Side chains at an antibody interface with TusB

Target, sulfurtransferase complex subunit TusB from Gammaproteobacteria: MQLHILNSSASLSRCQSSISDTDSIILIEDAVVLSTSILQKVSASIAVFALNDDLARRGINPPDRIKALSFSEFVDLCADHTQCLSW

Starting antibody Fv: VH: QVQLVQSGAEVKKPGASVKVSCKASGYKFRYHYIEWVRQAPRQGLEWMGEILQLFSKLRLNQKFKDRVTMTRDTSTSTVYMELSSLRSEDTAVYYCARLDNILGFLYWGQGTLVTVSS VL: DIVMTQTPLSLSVTPGQPASISCRSSQSVVDSDGLNFLYWYLHKPGQPPQLLIYEASNRLSGVPDRFSGSGSGTDFTLKISRVEAEDVGVYYCMQGLKKPLTFGGGTKVEIK

The two are predicted to dock like this:
Amino acid sequence: MQLHILNSSASLSRCQSSISDTDSIILIEDAVVLSTSILQKVSASIAVFALNDDLARRGINPPDRIKALSFSEFVDLCADHTQCLSW
Amino acid sequence: QVQLVQSGAEVKKPGASVKVSCKASGYKFRYHYIEWVRQAPRQGLEWMGEILQLFSKLRLNQKFKDRVTMTRDTSTSTVYMELSSLRSEDTAVYYCARLDNILGFLYWGQGTLVTVSS
Amino acid sequence: DIVMTQTPLSLSVTPGQPASISCRSSQSVVDSDGLNFLYWYLHKPGQPPQLLIYEASNRLSGVPDRFSGSGSGTDFTLKISRVEAEDVGVYYCMQGLKKPLTFGGGTKVEIK
């Protein structure tokens, strides 16, 4: 069970073939621009998170189904997964 | 394979509280919201709120915010909804459900009838 | 809150005849990508609500093709081309764009 950390708008295309249905995704930094499109590109079983400060800095209001996290919640999410991969 | 199983029917007096459970299986319990929706005879379906289990993060319909509490037990994969200060108009079937990314409410519990009578 | 208004409140339909249900929202339920966050449910007594249509017009897998959804923005329609006995129940529209999530008042469909 892996957490995929995406940090740029290109990150999804780099990792998409490596994501399994048991994995989770978090969008940080520039990757938060993906928040509106990513739900159409990944399985509904995959939980998708985004870092709230990065959304706010860019003026992005994500769909309600994207779970916006504080930084401390992001740290806890990382600790809850067996492996974290940055893309 | 997603399954939501709720606690049984309850009869309550006005002013009491009720706590309904919803046991989840077949998916990653901690990483998805559980929604609560009720069906009252004359009011139809009404969204009450949601809980994300990993952080116990709540979003509540303002109509219920002062009377609704939602909690979870991650060791049993169970969510609880408690409605306090019950009134006769709270008589309804209470559902837990999972909201999906695009599909809306696809997975529902079987419902719990709560009857409030004096 | 987005108010969802359904009409009619009830239908009594001869088997095999069509039925049409209207849903109007007080605000647009279209997101920035043009998707309609509008859903249709069938609620039968003793069962949880069943999803029929998502994104205004897409049938859930397993839902008969006699069900169709149409509309955009604020005005939506569910049609049943030939009502069967198994279609009896209360139909609800729901918007999924903004919290609180809100349902229409329901349309009871009965067989004559």

Numbering is sequential along each chain. Antibody residues are labelled VH or VL, and unlabelled residues belong to TusB.

At the site, VH CDR-H1 and CDR-H2 meet hydrophobic Phe49 and Leu69, basic Lys67, and the acidic helix residues Glu73 and Asp80. CDR-H3 and VL reach helical Leu39 and Gln40 and a loop carrying Asp64 and Arg65. All structures and binding effects here are computed rather than measured, and may be mistaken. Each mutant is made from and compared with the reference, the best design so far, which is initially the starting Fv.

Mutant 1. VH G104A is predicted to diminish binding. The glycine, in CDR-H3, only grazes Arg65, and with alanine the complex cannot be modelled reliably. The loop may need glycine's small size or backbone freedom, though the contacts do not establish this.

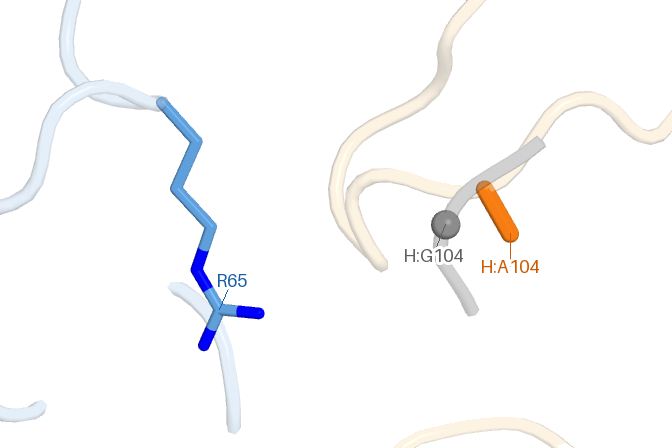
VH G104A beside Arg65, with the old side chain in gray, the new one in orange and the target in blue. Each close-up shows one of several predicted models, with close polar atoms joined by dashes; the description keeps to bonds found in a majority of the models.

Mutant 2. VH Y31L gives a predicted loss. The CDR-H1 tyrosine lies against Met1, Phe49, Asp80 and His81 and hydrogen-bonds to Asp80. A leucine side chain cannot make that bond, but without a dependable model of the mutant the cause stays uncertain.

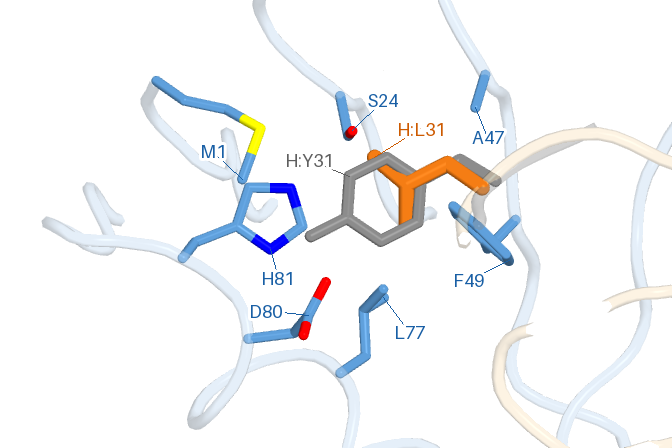
VH Y31L with Met1, Phe49, Asp80 and His81.

Mutant 3. VL Y39Q leaves predicted binding about unchanged, and the reference stays. The tyrosine hydrogen-bonds to Arg65, which the shorter glutamine hardly reaches. A new backbone hydrogen bond from VL Lys99 to Asp64 may compensate.

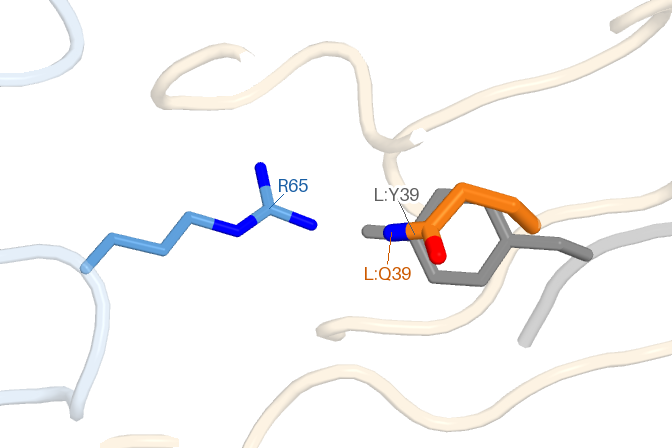
VL Y39Q beside Arg65.

Mutant 4. For VH Y33H + VH R59I + VH I102V, the predicted effect is negative. In the reference, VH Tyr33 rests on Lys67, VH Arg59 forms a salt bridge with Asp64, and VH Ile102 touches Leu39 while its backbone bonds to Arg65. Isoleucine cannot keep the salt bridge, but the mutant's placement is uncertain and no single mutation can be blamed.

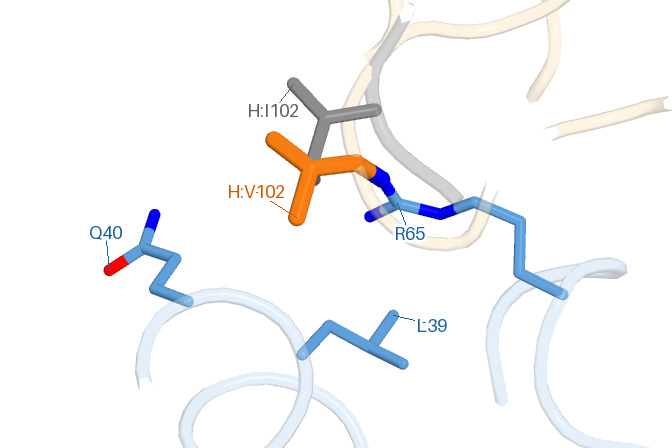
VH I102V with Leu39, Gln40 and Arg65.

Mutant 5. VH I102T is predicted to be roughly neutral and is not kept. Threonine preserves the Leu39 contact, the backbone hydrogen bond to Arg65 disappears, and VH Asn101 gains contact with Ala44. A smaller, more polar side chain with the same beta branching seems acceptable here.

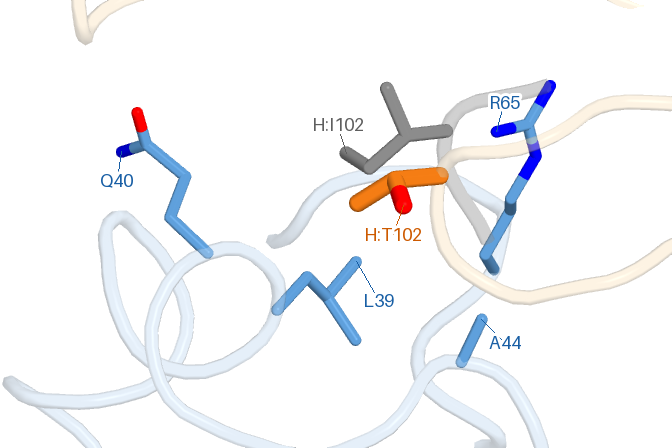
VH I102T with Leu39, Gln40, Ala44 and Arg65.

Mutant 6. With VH K57Y, binding is predicted to diminish. The CDR-H2 lysine pairs with Glu73 and hydrogen-bonds to the Ala68 backbone. Bulky, neutral tyrosine cannot form a salt bridge, a plausible cost, although no trustworthy bound structure emerges.

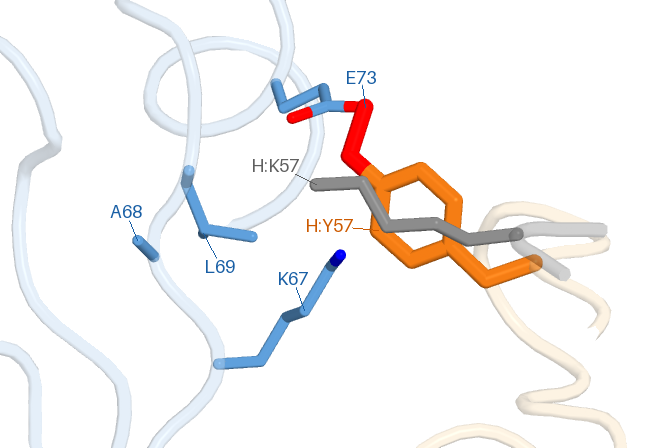
VH K57Y with Lys67, Ala68, Leu69 and Glu73.

Mutant 7. VH L54R is predicted to boost binding and becomes the reference. Leucine simply rests against Asp80, whereas arginine keeps that contact and adds a salt bridge, which probably helps. VH Phe55 also gains Leu77, and the VH Tyr31 backbone bonds to Lys67. In exchange, VH Arg30 loses its own bridge to Asp80, and VH Lys57 its bond to Ala68.

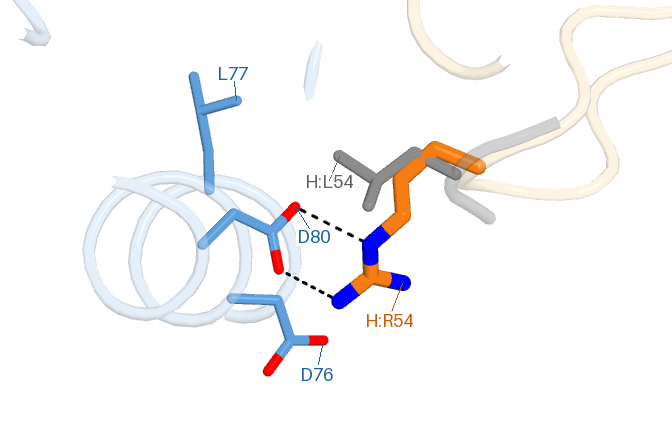
VH L54R with Asp76, Leu77 and Asp80.

Mutant 8. VH K28N + VL F37Y brings a large predicted gain, and both mutations join the reference. VH Asn28 keeps the lysine's contact with Met1 but gives up its hydrogen bonds to Thr22, Asp23 and Ser24. In CDR-L1, VL Tyr37 settles against Arg65, which phenylalanine only brushed. VH Asn101 gains a hydrogen bond to the Ala44 backbone, VH Leu103 meets Ala44 and VH His32 packs against Ser45, while VH Tyr31 loses its bond to Lys67. A closer fit to the target's loops may explain the result, but neither mutation is tested alone.

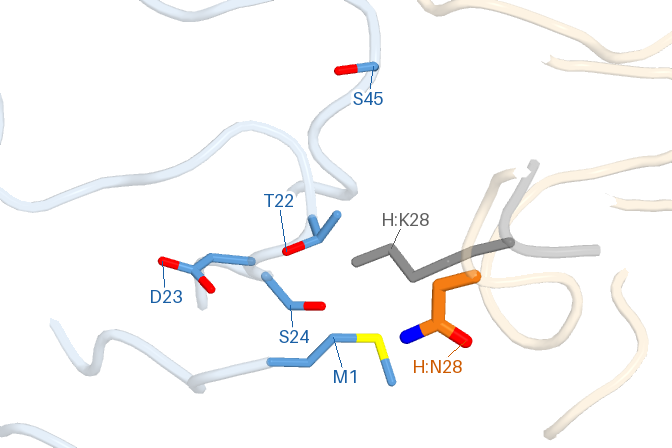
VH K28N with Met1, Thr22, Asp23 and Ser24.

Mutant 9. VH K57P + VL D33E is predicted to diminish binding sharply. Proline gives up the Glu73 salt bridge and makes no lasting contact. VL Asp33 touches Thr36 and Pro63, whereas the longer glutamate hydrogen-bonds to Thr36 and leaves Pro63. The Ala44 contacts gained in mutant 8 also vanish. The lost charge pair, proline's rigid backbone and glutamate's length could all contribute.

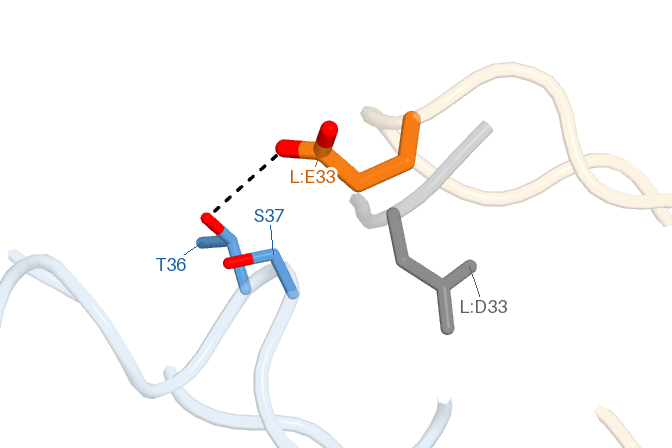
VL D33E with Thr36 and Ser37, the old binder superimposed on the new pose.

Mutant 10. The predicted effect of VH D100N + VH N101D is strongly negative. VH Asn101 lies against Leu39 and Ala44 and hydrogen-bonds to the backbone of Ala44 and Ile46. Aspartate there loses these contacts, stays with Arg65 and pairs with Lys67. VH Asn100 bonds to the backbone of Ala44, a residue its predecessor scarcely met. An amide can donate hydrogen bonds to backbone carbonyls and a carboxylate cannot, so the amide's exact position may matter more than an added salt bridge.

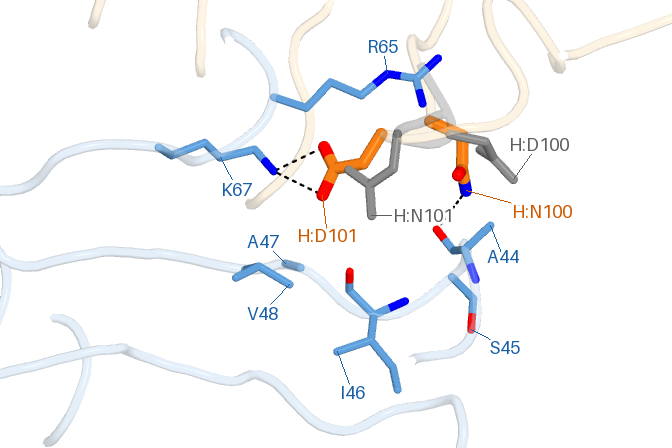
VH D100N + VH N101D with Ala44, Ile46, Arg65 and Lys67.

Mutant 11. VH R30H + VL L35H produces a large predicted loss. VH Arg30 has only a marginal contact with Asp80 in this reference, and histidine holds none. At VL position 35, both side chains touch Gln40. These local changes explain little, though elsewhere VH Asn28 leaves Met1, VH His32 stops packing against Ser45 and VH Asn101 loses its bond to Ala44.

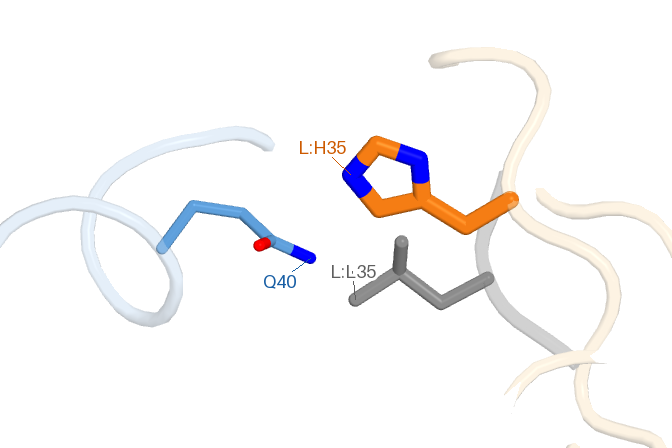
VL L35H beside Gln40.

Mutant 12. VL D33N has a negative predicted effect. Packing against Thr36 and Pro63 gives way to a hydrogen bond with the Thr36 backbone. VL Asp31 also leaves Pro63, and the VH Asn101 bond to Ala44 goes. As with glutamate in mutant 9, a bond to Thr36 comes at the expense of Pro63, suggesting that aspartate seats this loop better.

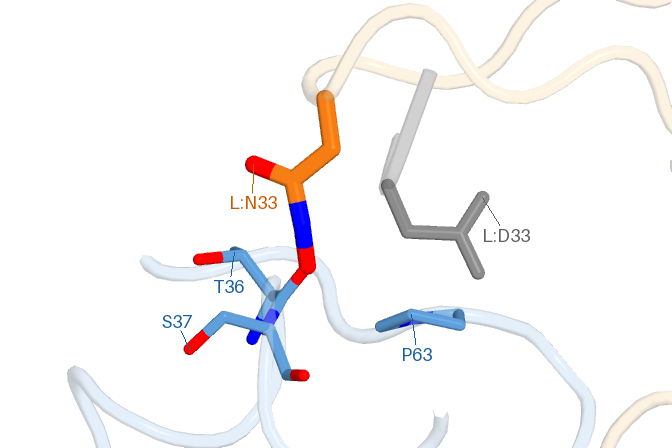
VL D33N with Thr36, Ser37 and Pro63.

Mutant 13. VH Y31T + VH R54L + VH N101I is predicted to diminish binding greatly. VH Thr31 retains Phe49 but loses the tyrosine's contacts with Leu77, Asp80 and His81. VH Leu54 lies against Leu77 and Asp80 without a salt bridge. VH Ile101 touches Leu39, Ala47 and Val48 and keeps the backbone bond to Arg65, but its side chain cannot hydrogen-bond to Ala44 or Ile46. Each mutation removes polar interactions, so any could contribute.

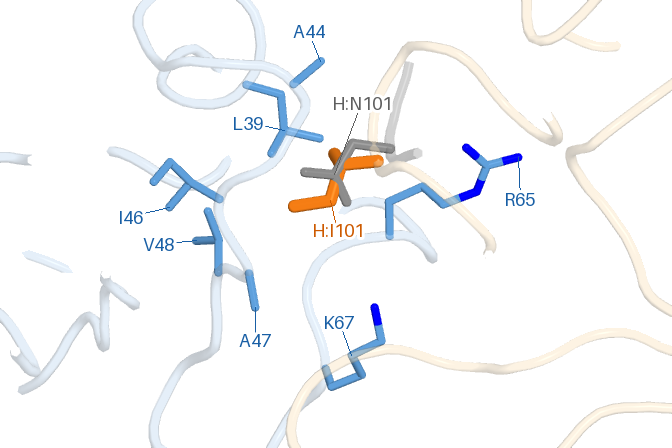
VH N101I with Leu39, Ala44, Ile46, Ala47, Val48 and Arg65.

Mutant 14. For VH Y31I + VL D33E, the prediction is a large loss. Isoleucine touches Ala47 and Phe49 but lacks the tyrosine's reach to Leu77, Asp80 and His81. Glutamate again keeps Thr36 and loses Pro63. VL Asp31 lets go of Pro63 and Asp64, and VH Glu50 comes near the like-charged Asp64. A disturbed CDR-L1 would fit mutants 9 and 12, though the VH mutation may share responsibility.

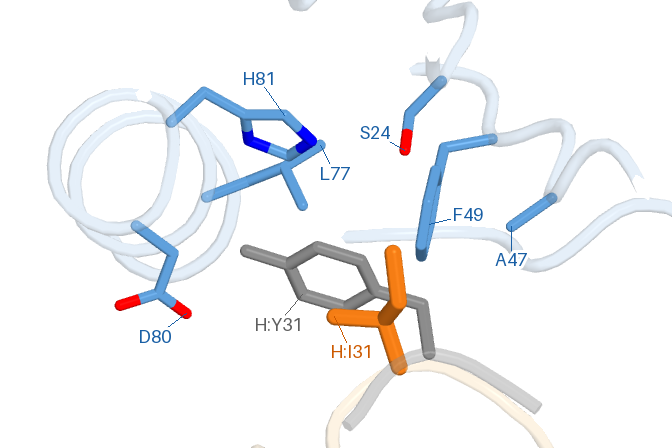
VH Y31I with Ala47, Phe49, Leu77, Asp80 and His81.

Mutant 15. VH Y31T + VH R54L + VH K57D yields a predicted gain and becomes the reference. VH Thr31 only skims the tyrosine's former site, and VH Leu54 rests on Leu77 and Asp80 without arginine's salt bridge. VH Asp57 pairs with Lys67 where lysine paired with Glu73. VH Asn28 now hydrogen-bonds to Asp80, VH Arg30 packs against it, and VH Phe55 takes over from VH Tyr33 against Lys67. Mutant 13 shares the first two mutations, so the difference lies in adding VH Asp57, keeping VH Asn101, or both.

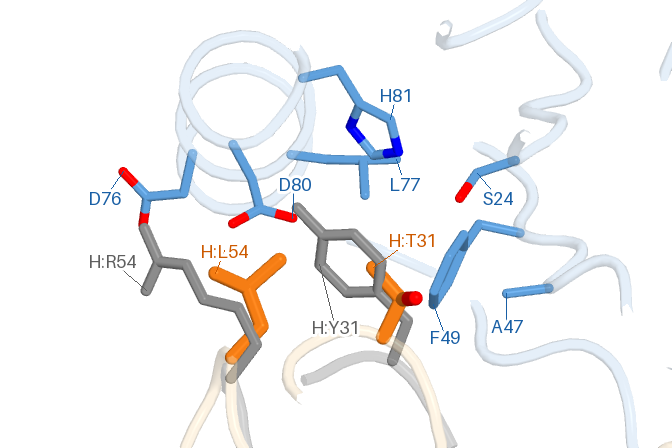
VH Y31T + VH R54L with Phe49, Leu77, Asp80 and His81.

Mutant 16. VL G96Q is predicted to diminish binding severely. The CDR-L3 glycine hydrogen-bonds to Arg65 through its backbone, whereas glutamine makes little contact. VL Tyr37 gains a bond to Arg65, but VH Leu99 leaves that residue, and the bonds from VH Asn28 to Asp80 and VH Asn101 to Ala44 break. There is probably too little room for glutamine here.

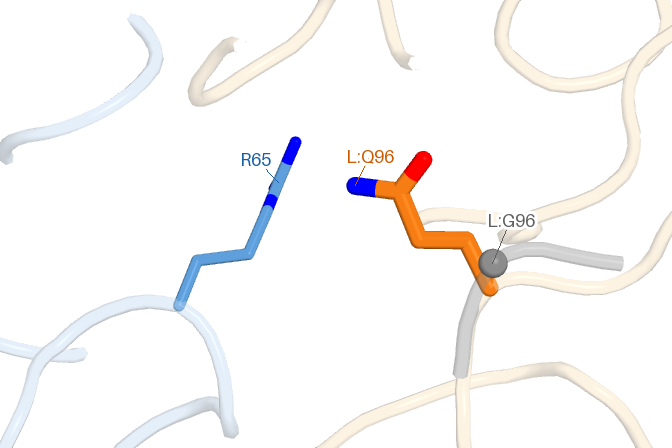
VL G96Q beside Arg65.

The best design overall is mutant 15, with a large predicted gain over the start and a confidently modelled interface. It carries VH K28N + VH Y31T + VH K57D + VL F37Y, with VH position 54 back to leucine.

Final Fv: VH: QVQLVQSGAEVKKPGASVKVSCKASGYNFRTHYIEWVRQAPRQGLEWMGEILQLFSDLRLNQKFKDRVTMTRDTSTSTVYMELSSLRSEDTAVYYCARLDNILGFLYWGQGTLVTVSS VL: DIVMTQTPLSLSVTPGQPASISCRSSQSVVDSDGLNYLYWYLHKPGQPPQLLIYEASNRLSGVPDRFSGSGSGTDFTLKISRVEAEDVGVYYCMQGLKKPLTFGGGTKVEIK

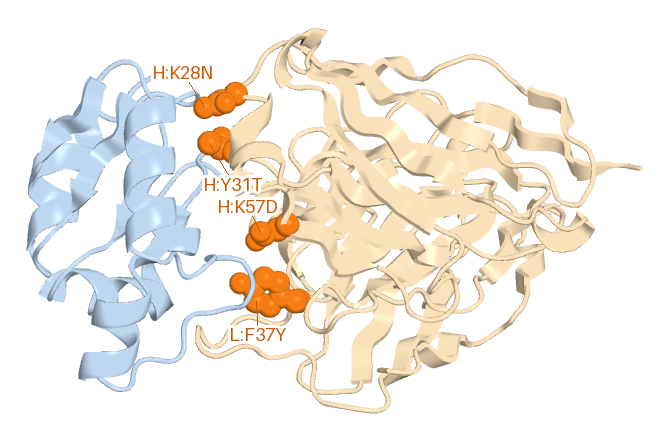
The final complex, with TusB in pale blue, the Fv in pale orange and side chains that differ from the start as orange spheres.

The predictions favor a binder that surrounds Arg65, with tyrosine at VL 37, leucine at VH 99 and glycine at VL 96. They also favor asparagine at VH 101, whose amide can bond to the backbone of Ala44 and Ile46, and a short aspartate at VL 33 against Thr36 and Pro63. VH 102 tolerates threonine, and VL 39 glutamine.

Across the rest of the site, the favored design places hydrophobic VH Leu54 and VH Phe55 on Leu77 and Leu69, acidic VH Asp57 opposite Lys67, and basic VH Arg59 and VL Lys99 opposite Asp64. Asp80 has polar partners in every reference, finally VH Asn28 and VH Arg30, so the value of VH Tyr31 or VH Arg54 appears to depend on their neighbors.

The predictions argue against enlarging VH Gly104 or VL Gly96 and against replacing VL Asp33. With less certainty, since much of the evidence comes from combined mutations, they also disfavor replacing VH Asn101, leaving VH 57 uncharged, or putting leucine or isoleucine at VH 31.